Engineer: A loop cysteine of the target, alkylmercury lyase, pairs its backbone with a strand of our 63-residue minibinder.

The target sequence is MEITIQSFDGCPNRDLLEQRLAQALNSCGGDVTIAHHSVETPEDAARVGFRGSPTVLIDGVDPFAEGHAFVGLACRVYRTADGPSGSPSVAQLRAAIKDATTGQGEGSAL

The binder starts as SNYPYGGKLPLEAILKRKGYILDYKIGDEWMMAFFYSLREMYSYIRELAREFDLEIIKIERIN

Computed backbone of the complex, before any changes:
Amino acid sequence: MEITIQSFDGCPNRDLLEQRLAQALNSCGGDVTIAHHSVETPEDAARVGFRGSPTVLIDGVDPFAEGHAFVGLACRVYRTADGPSGSPSVAQLRAAIKDATTGQGEGSAL
Amino acid sequence: SNYPYGGKLPLEAILKRKGYILDYKIGDEWMMAFFYSLREMYSYIRELAREFDLEIIKIERIN
Repeated sequence: MEITIQSFDGCPNRDLLEQRLAQALNSCGGDVTIAHHSVETPEDAARVGFRGSPTVLIDGVDPFAEGHAFVGLACRVYRTADGPSGSPSVAQLRAAIKDATTGQGEGSAL
Repeated sequence: SNYPYGGKLPLEAILKRKGYILDYKIGDEWMMAFFYSLREMYSYIRELAREFDLEIIKIERIN
């Protein structure tokens, strides 16, 4: 499993996401690689489909993309059980990781 | 201001562009976004307002 964190430099919510992600992965038994991708210009944001800082991708997929079609150089807000936040909650991250792990058993018809 | 700072854009790169910067708050989170057009910006605001109680702080046209 590869997890990518997209952010612009100096985003304080990148640290928040990293902390929550580490906590979410503490109960995970699988191998995980974490990569960081800096998005610093509107052109880079357009090229990679950046939905705001920070964004988490699990095997290249944004699990929080529903209802958020904007692509651009922006901060990102997440709805959590505790209200608006600059990062997904630990519970949201655990659910997203579980969904990505469960989907790995998919077989191709060809 | 005394509200928590939720993020900041890399303004040096953006200030060389034509566009709009939106400063806004959701709860205690202060947020920023860059847009090339007002249409894109108001679409973003409308979509956020469906989910969050947002307060527009500033809209700035650059270049």

What surrounds that cysteine?

Analyst: Target C75 lies in a largely hydrophobic stretch with F70, L73, A74 and V77. The site also includes F8, P42, P84 and the acidic D9 and E43. Every structure here is computed, and each effect reflects a prediction model's rating of the interface, not a measurement.

Engineer: What happens when the binder changes E to L at position 29 and Y to E at position 36?

Analyst: The modelled interface improves, making this the baseline. On the second strand, L29 packs against target P84 and S85, which glutamate only grazed. That may outweigh trading Y36's hydrogen bond to target E43 for like charges, though the pose also shifts.

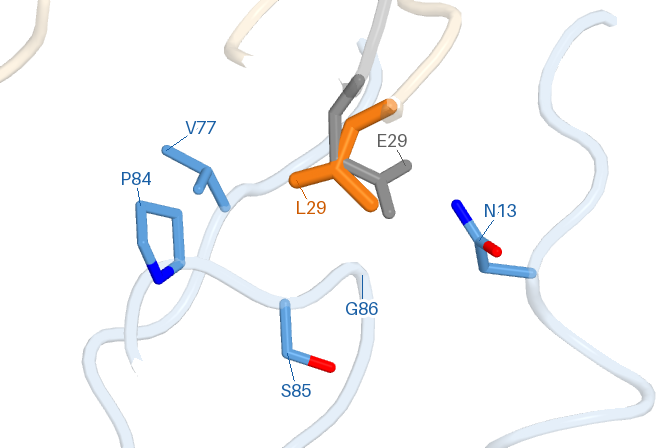
E to L at position 29 near target P84 and S85, with the old side chain gray, the new orange and target residues blue. Each close-up shows one of several predicted models, with close polar atoms joined by dashes; a bond that most other predictions lack is treated as absent in the text.

Engineer: Next, Y to A at position 24, L to V at 29, Y to Q at 44 and E to V at 51?

Analyst: The modelled interface holds about level, so the baseline stays. Valine keeps L29's partners, suggesting either hydrophobic residue serves there. Y24 had little contact to lose, and Q44 still reaches target F70.

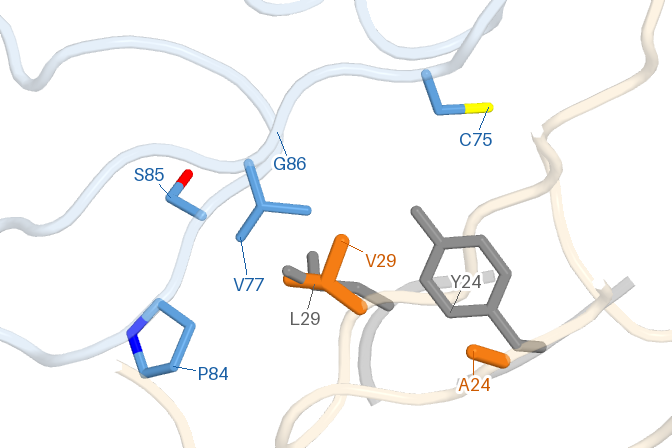
L to V at position 29 and Y to A at 24, with target C75, P84 and S85.

Engineer: And P to M at position 10, with E to S at 40?

Analyst: This pair improves the modelled interface and is carried forward. In the first helix, proline touched target D9, whereas methionine reaches target F8 and L73, plausible partners for a flexible nonpolar chain. Binder position 40 gives up its contact with target F70.

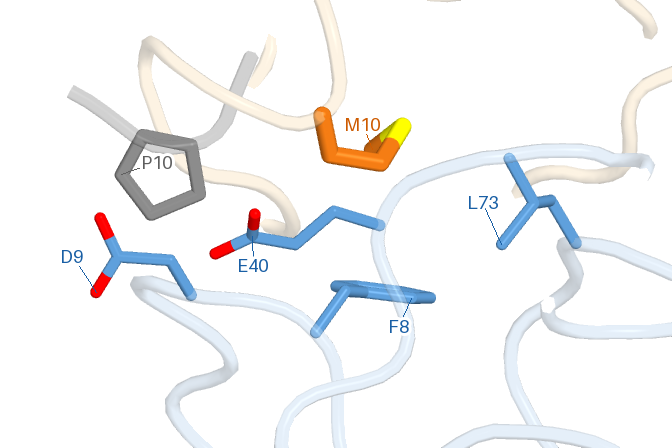
P to M at position 10, with target F8, D9 and L73.

Engineer: What about M to E at position 10 and A to Y at 13?

Analyst: The modelled interface deteriorates. E10 exchanges hydrophobic packing for a place near target D9, where the negative charges probably repel. Y13 loses alanine's contact with target T41 and finds no steady replacement.

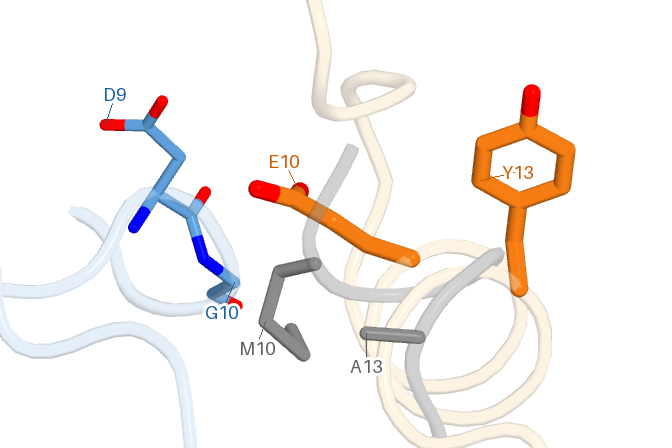
M to E at position 10 and A to Y at 13 near target D9 and G10, with the old binder laid onto the new pose.

Engineer: Suppose we take G to T at position 7 and A to I at 13?

Analyst: That variant's modelled interface deteriorates too. Position 7 loses its backbone hydrogen bond to target D9, and I13 leaves target T41, only brushing L73. Either mutation could be responsible.

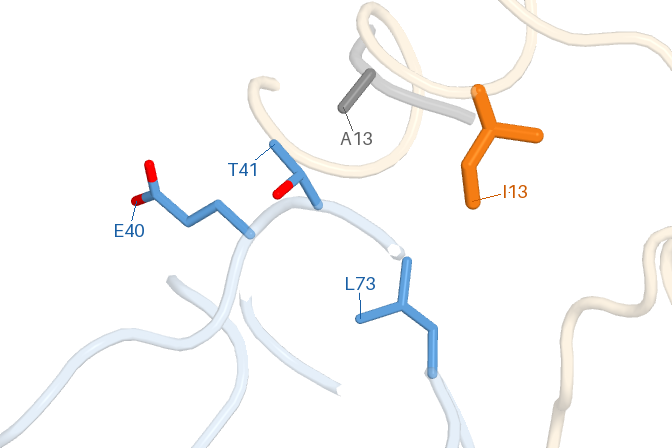
A to I at position 13, with target E40, T41 and L73.

Engineer: How do R to F at position 17 and F to Y at 34 fare?

Analyst: They make the modelled interface deteriorate. The loop residue F17 still touches target P42 but cannot form arginine's salt bridge to target E43. Y34 keeps phenylalanine's contacts, although its hydroxyl might be unwelcome in nonpolar surroundings.

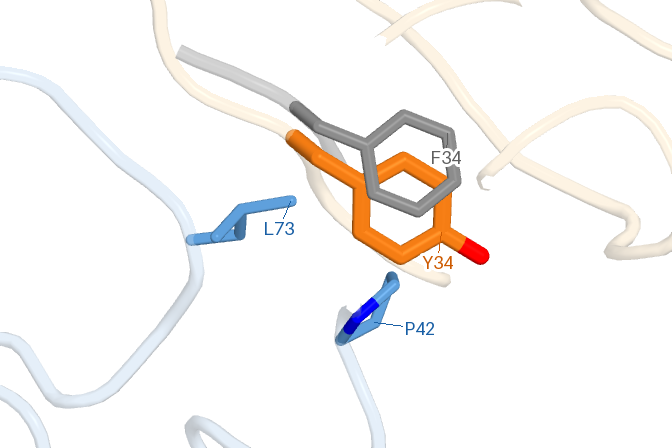
F to Y at position 34, with target P42 and L73.

Engineer: Then G to R at position 7 and E to Y at 36?

Analyst: The modelled interface improves, giving a new baseline. E36 had no steady partner, while the restored loop tyrosine packs on target P42 and hydrogen-bonds to E43, a likely source of the gain. R7 loses glycine's backbone bond, so that bond appears dispensable.

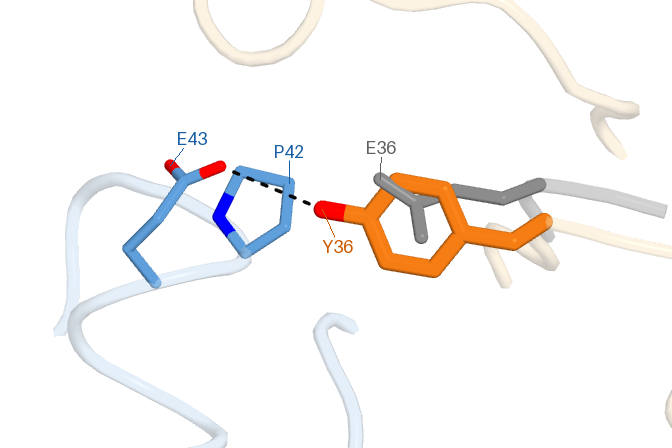
E to Y at position 36, with target P42 and E43.

Engineer: What of F to Y at position 35 and F to V at 52?

Analyst: Here the modelled interface deteriorates sharply. The loop residue F52 spanned target V77, Y78, R79 and P84, and the smaller valine reaches only P84. Since Y35 still meets target F70, the missing ring at 52 is the likelier cause.

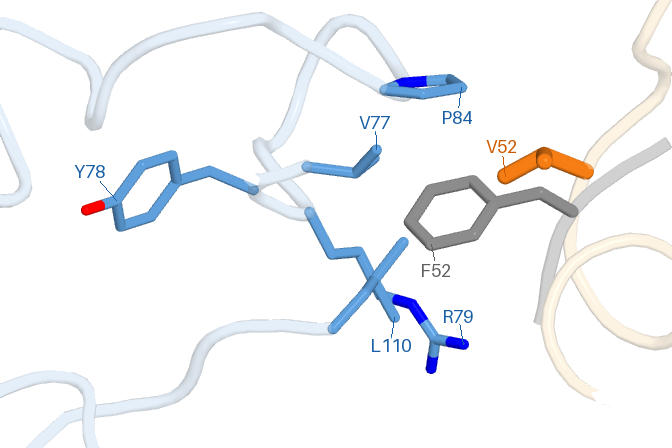
F to V at position 52, with target V77, Y78, R79 and P84.

Engineer: And M to P at position 10, with L to E at 29?

Analyst: The modelled interface deteriorates severely, leaving no reliable pose. Both starting residues return, removing the methionine that met target F8 and L73 and the leucine that met P84 and S85. Those nonpolar contacts probably matter, at least jointly.

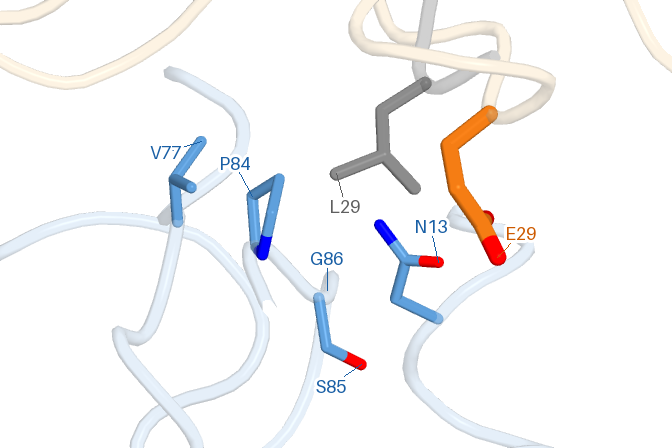
L to E at position 29, with target V77, P84 and S85.

Engineer: Take M to Y at position 31 and E to S at 51.

Analyst: With those, the modelled interface deteriorates. Y31 still touches target C75, R76 and V77, and S51 keeps the backbone bond to target R79. Binder L29 slips off target P84, but otherwise the contacts explain little.

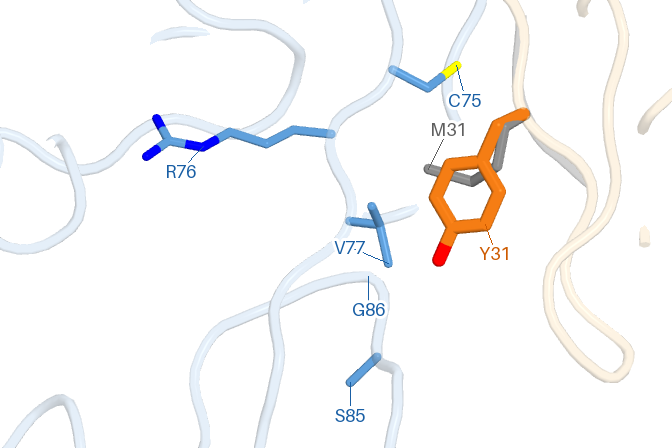
M to Y at position 31, with target C75, R76 and V77.

Engineer: What follows from F to L at position 34 and E to K at 51?

Analyst: The modelled interface deteriorates greatly, despite a new salt bridge from K51 to target E66. Position 51 loses its backbone bond to target R79, and L34 leaves target P42 for F8 and L73. Phenylalanine's longer reach may help seat the first helix, which also sheds contacts.

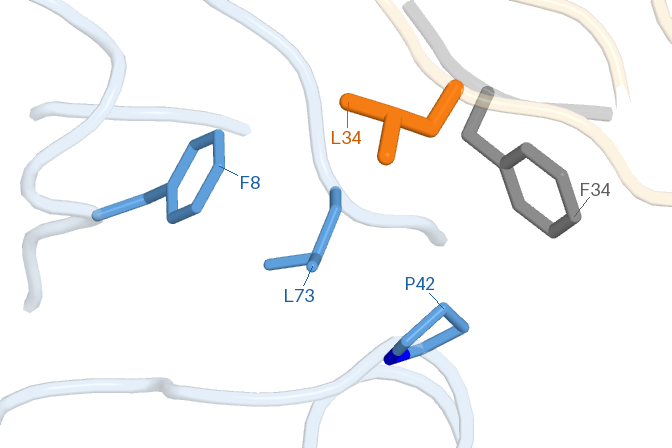
F to L at position 34, with target F8, P42 and L73.

Engineer: Consider L to Q at position 9, M to L at 10, A to M at 13 and F to Q at 52.

Analyst: No dependable pose emerges, and the modelled interface deteriorates drastically. The original residues covered target F8 to G10 and the patch around V77. Disturbing both regions may be too much, but no single mutation can be blamed.

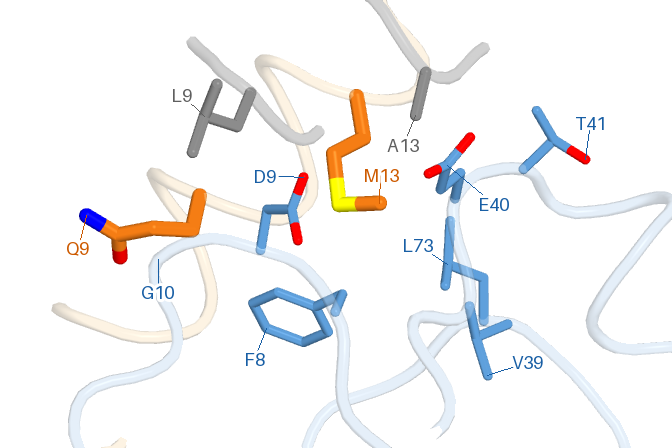
A to M at position 13 and L to Q at 9, with target F8, D9 and G10.

Engineer: And L to Q at position 9 with M to I at 31?

Analyst: The modelled interface deteriorates. Q9 retains target D9 and G10 and adds F8. The branched I31 keeps only target C75, and binder F52 loses target Y78, so the trouble may lie on that side.

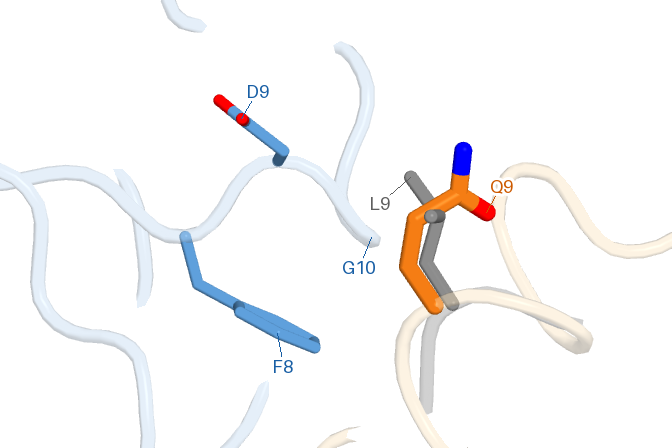
L to Q at position 9, with target F8, D9 and G10.

Engineer: How about M to F at position 32, Y to F at 44, E to Y at 51 and F to W at 52?

Analyst: This aromatic set makes the modelled interface deteriorate. All four positions keep their partners, and F32 adds target F8. The first helix loses some contacts and gains another, leaving no clear explanation.

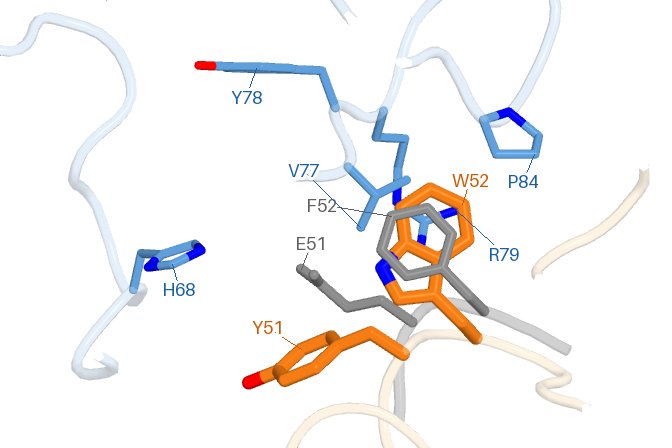
F to W at position 52 and E to Y at 51, with target V77, Y78, R79 and P84.

Engineer: Next, A to H at position 13 and R to L at 17?

Analyst: The modelled interface deteriorates steeply. Alanine sat against target F8, whereas histidine merely skims target D9 and E40, perhaps for lack of room. L17 swaps the salt bridge with target E43 for packing on P42.

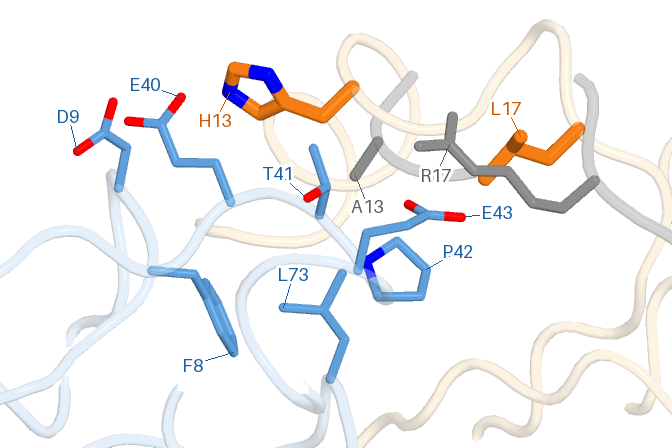
A to H at position 13 and R to L at 17, with target F8, P42 and E43.

Engineer: What about R to D at position 17, M to I at 31, A to G at 33 and E to V at 51?

Analyst: The modelled interface deteriorates so far that the pose is uncertain. Aspartate could repel target E43, arginine's former partner. Glycine removes the methyl that met target A74 and may loosen the strand.

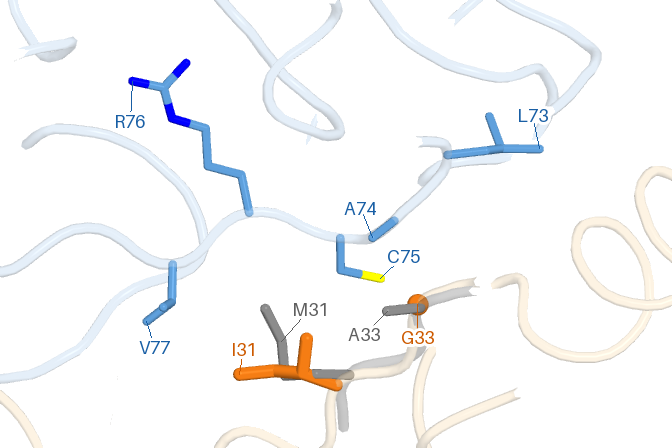
M to I at position 31 and A to G at 33, with target A74, C75 and V77.

Engineer: And I to V at position 26, M to H at 31, F to D at 34 and E to H at 51?

Analyst: Again the modelled interface deteriorates heavily, with no trustworthy pose. Putting a charge where F34 met the nonpolar target P42 looks costly, although three other mutations accompany it.

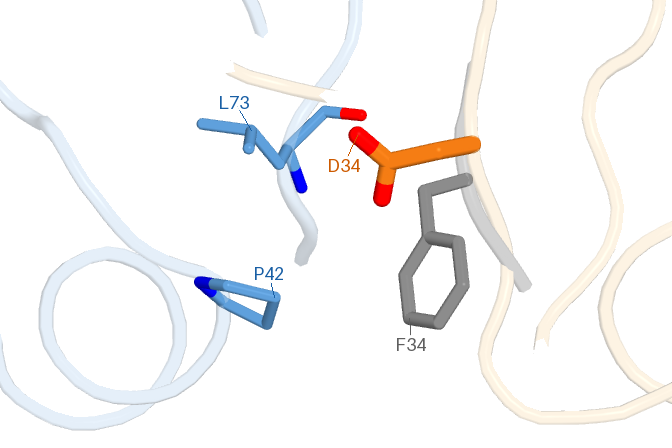
F to D at position 34 near target P42 and L73, with the variant laid onto the earlier design's pose.

Engineer: What do M to L at position 10 and I to L at 26 do?

Analyst: The modelled interface deteriorates markedly. L10 keeps target L73 but loses F8. On the first strand, L26 retains target V77 and P84, yet binder L29 loses P84 and E51 loses its bond to target R79. Side-chain shape seems to matter beyond hydrophobicity.

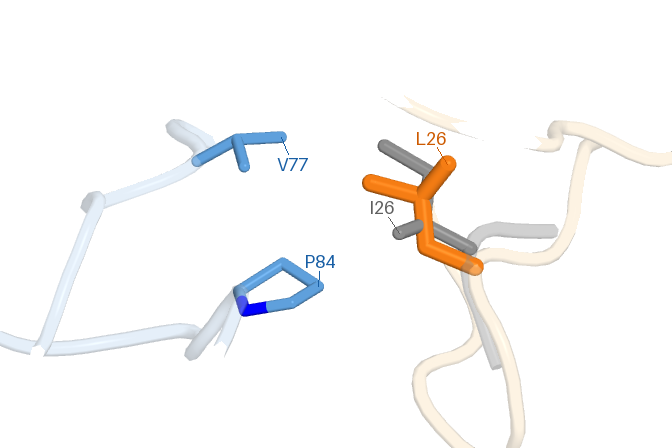
I to L at position 26, with target V77 and P84.

Engineer: And L to K at position 9, R to L at 17, M to A at 31 and A to V at 33?

Analyst: The modelled interface improves, and this becomes the baseline. K9 keeps leucine's contacts and adds a salt bridge to target D9, while V33 reaches target F70 as well as A74. These may offset A31's sparse contact and the loss of both bonds to target E43, from positions 17 and 36. L17, now on target P42, also appeared alongside H13, which points to histidine in that earlier decline.

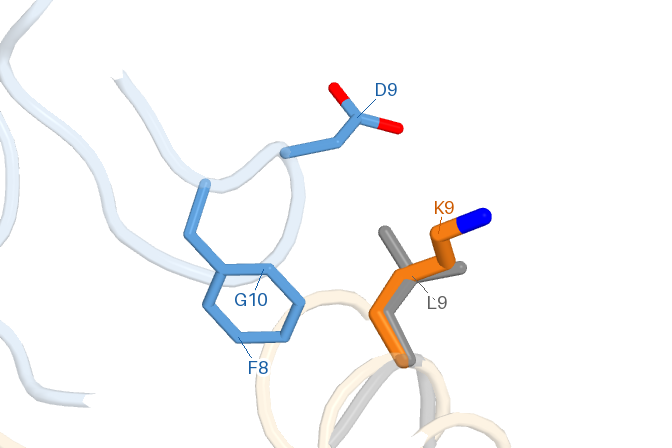
L to K at position 9, with target F8, D9 and G10.

Engineer: Which design comes out best?

Analyst: That last variant, whose modelled interface is confident and improves greatly on the start.

Its sequence is SNYPYGRKKMLEAILKLKGYILDYKIGDLWAMVFFYSLRSMYSYIRELAREFDLEIIKIERIN

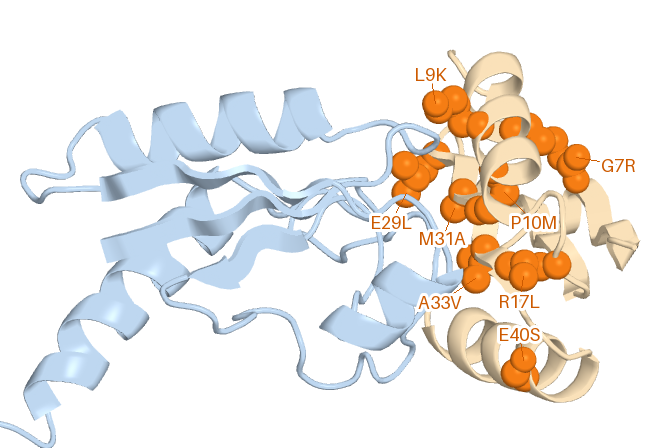
The final complex, with the target pale blue, the binder pale orange and side chains that differ from the start as orange spheres.

Engineer: So what does this target want from a binder?

Analyst: The predictions favor a strand whose backbone pairs with target C75 and L73 through binder positions 32 and 34, flanked by hydrophobic packing. Binder V33, F35 and Y44 cover target F70, while L17, F34 and Y36 meet target P42. Binder I26, L29 and the ring of F52 occupy the patch at target V77 and P84, and position 51 bonds through its backbone to target R79. In the first helix, the predictions favor methionine at 10 and a small residue at 13 against target F8, with lysine at 9 beside target D9.

They disfavor acids at binder positions 10, 17, 29 and 34, bulk at 13, and smaller side chains at 34 or 52. Because the mutations always come in groups, each of these preferences remains an inference.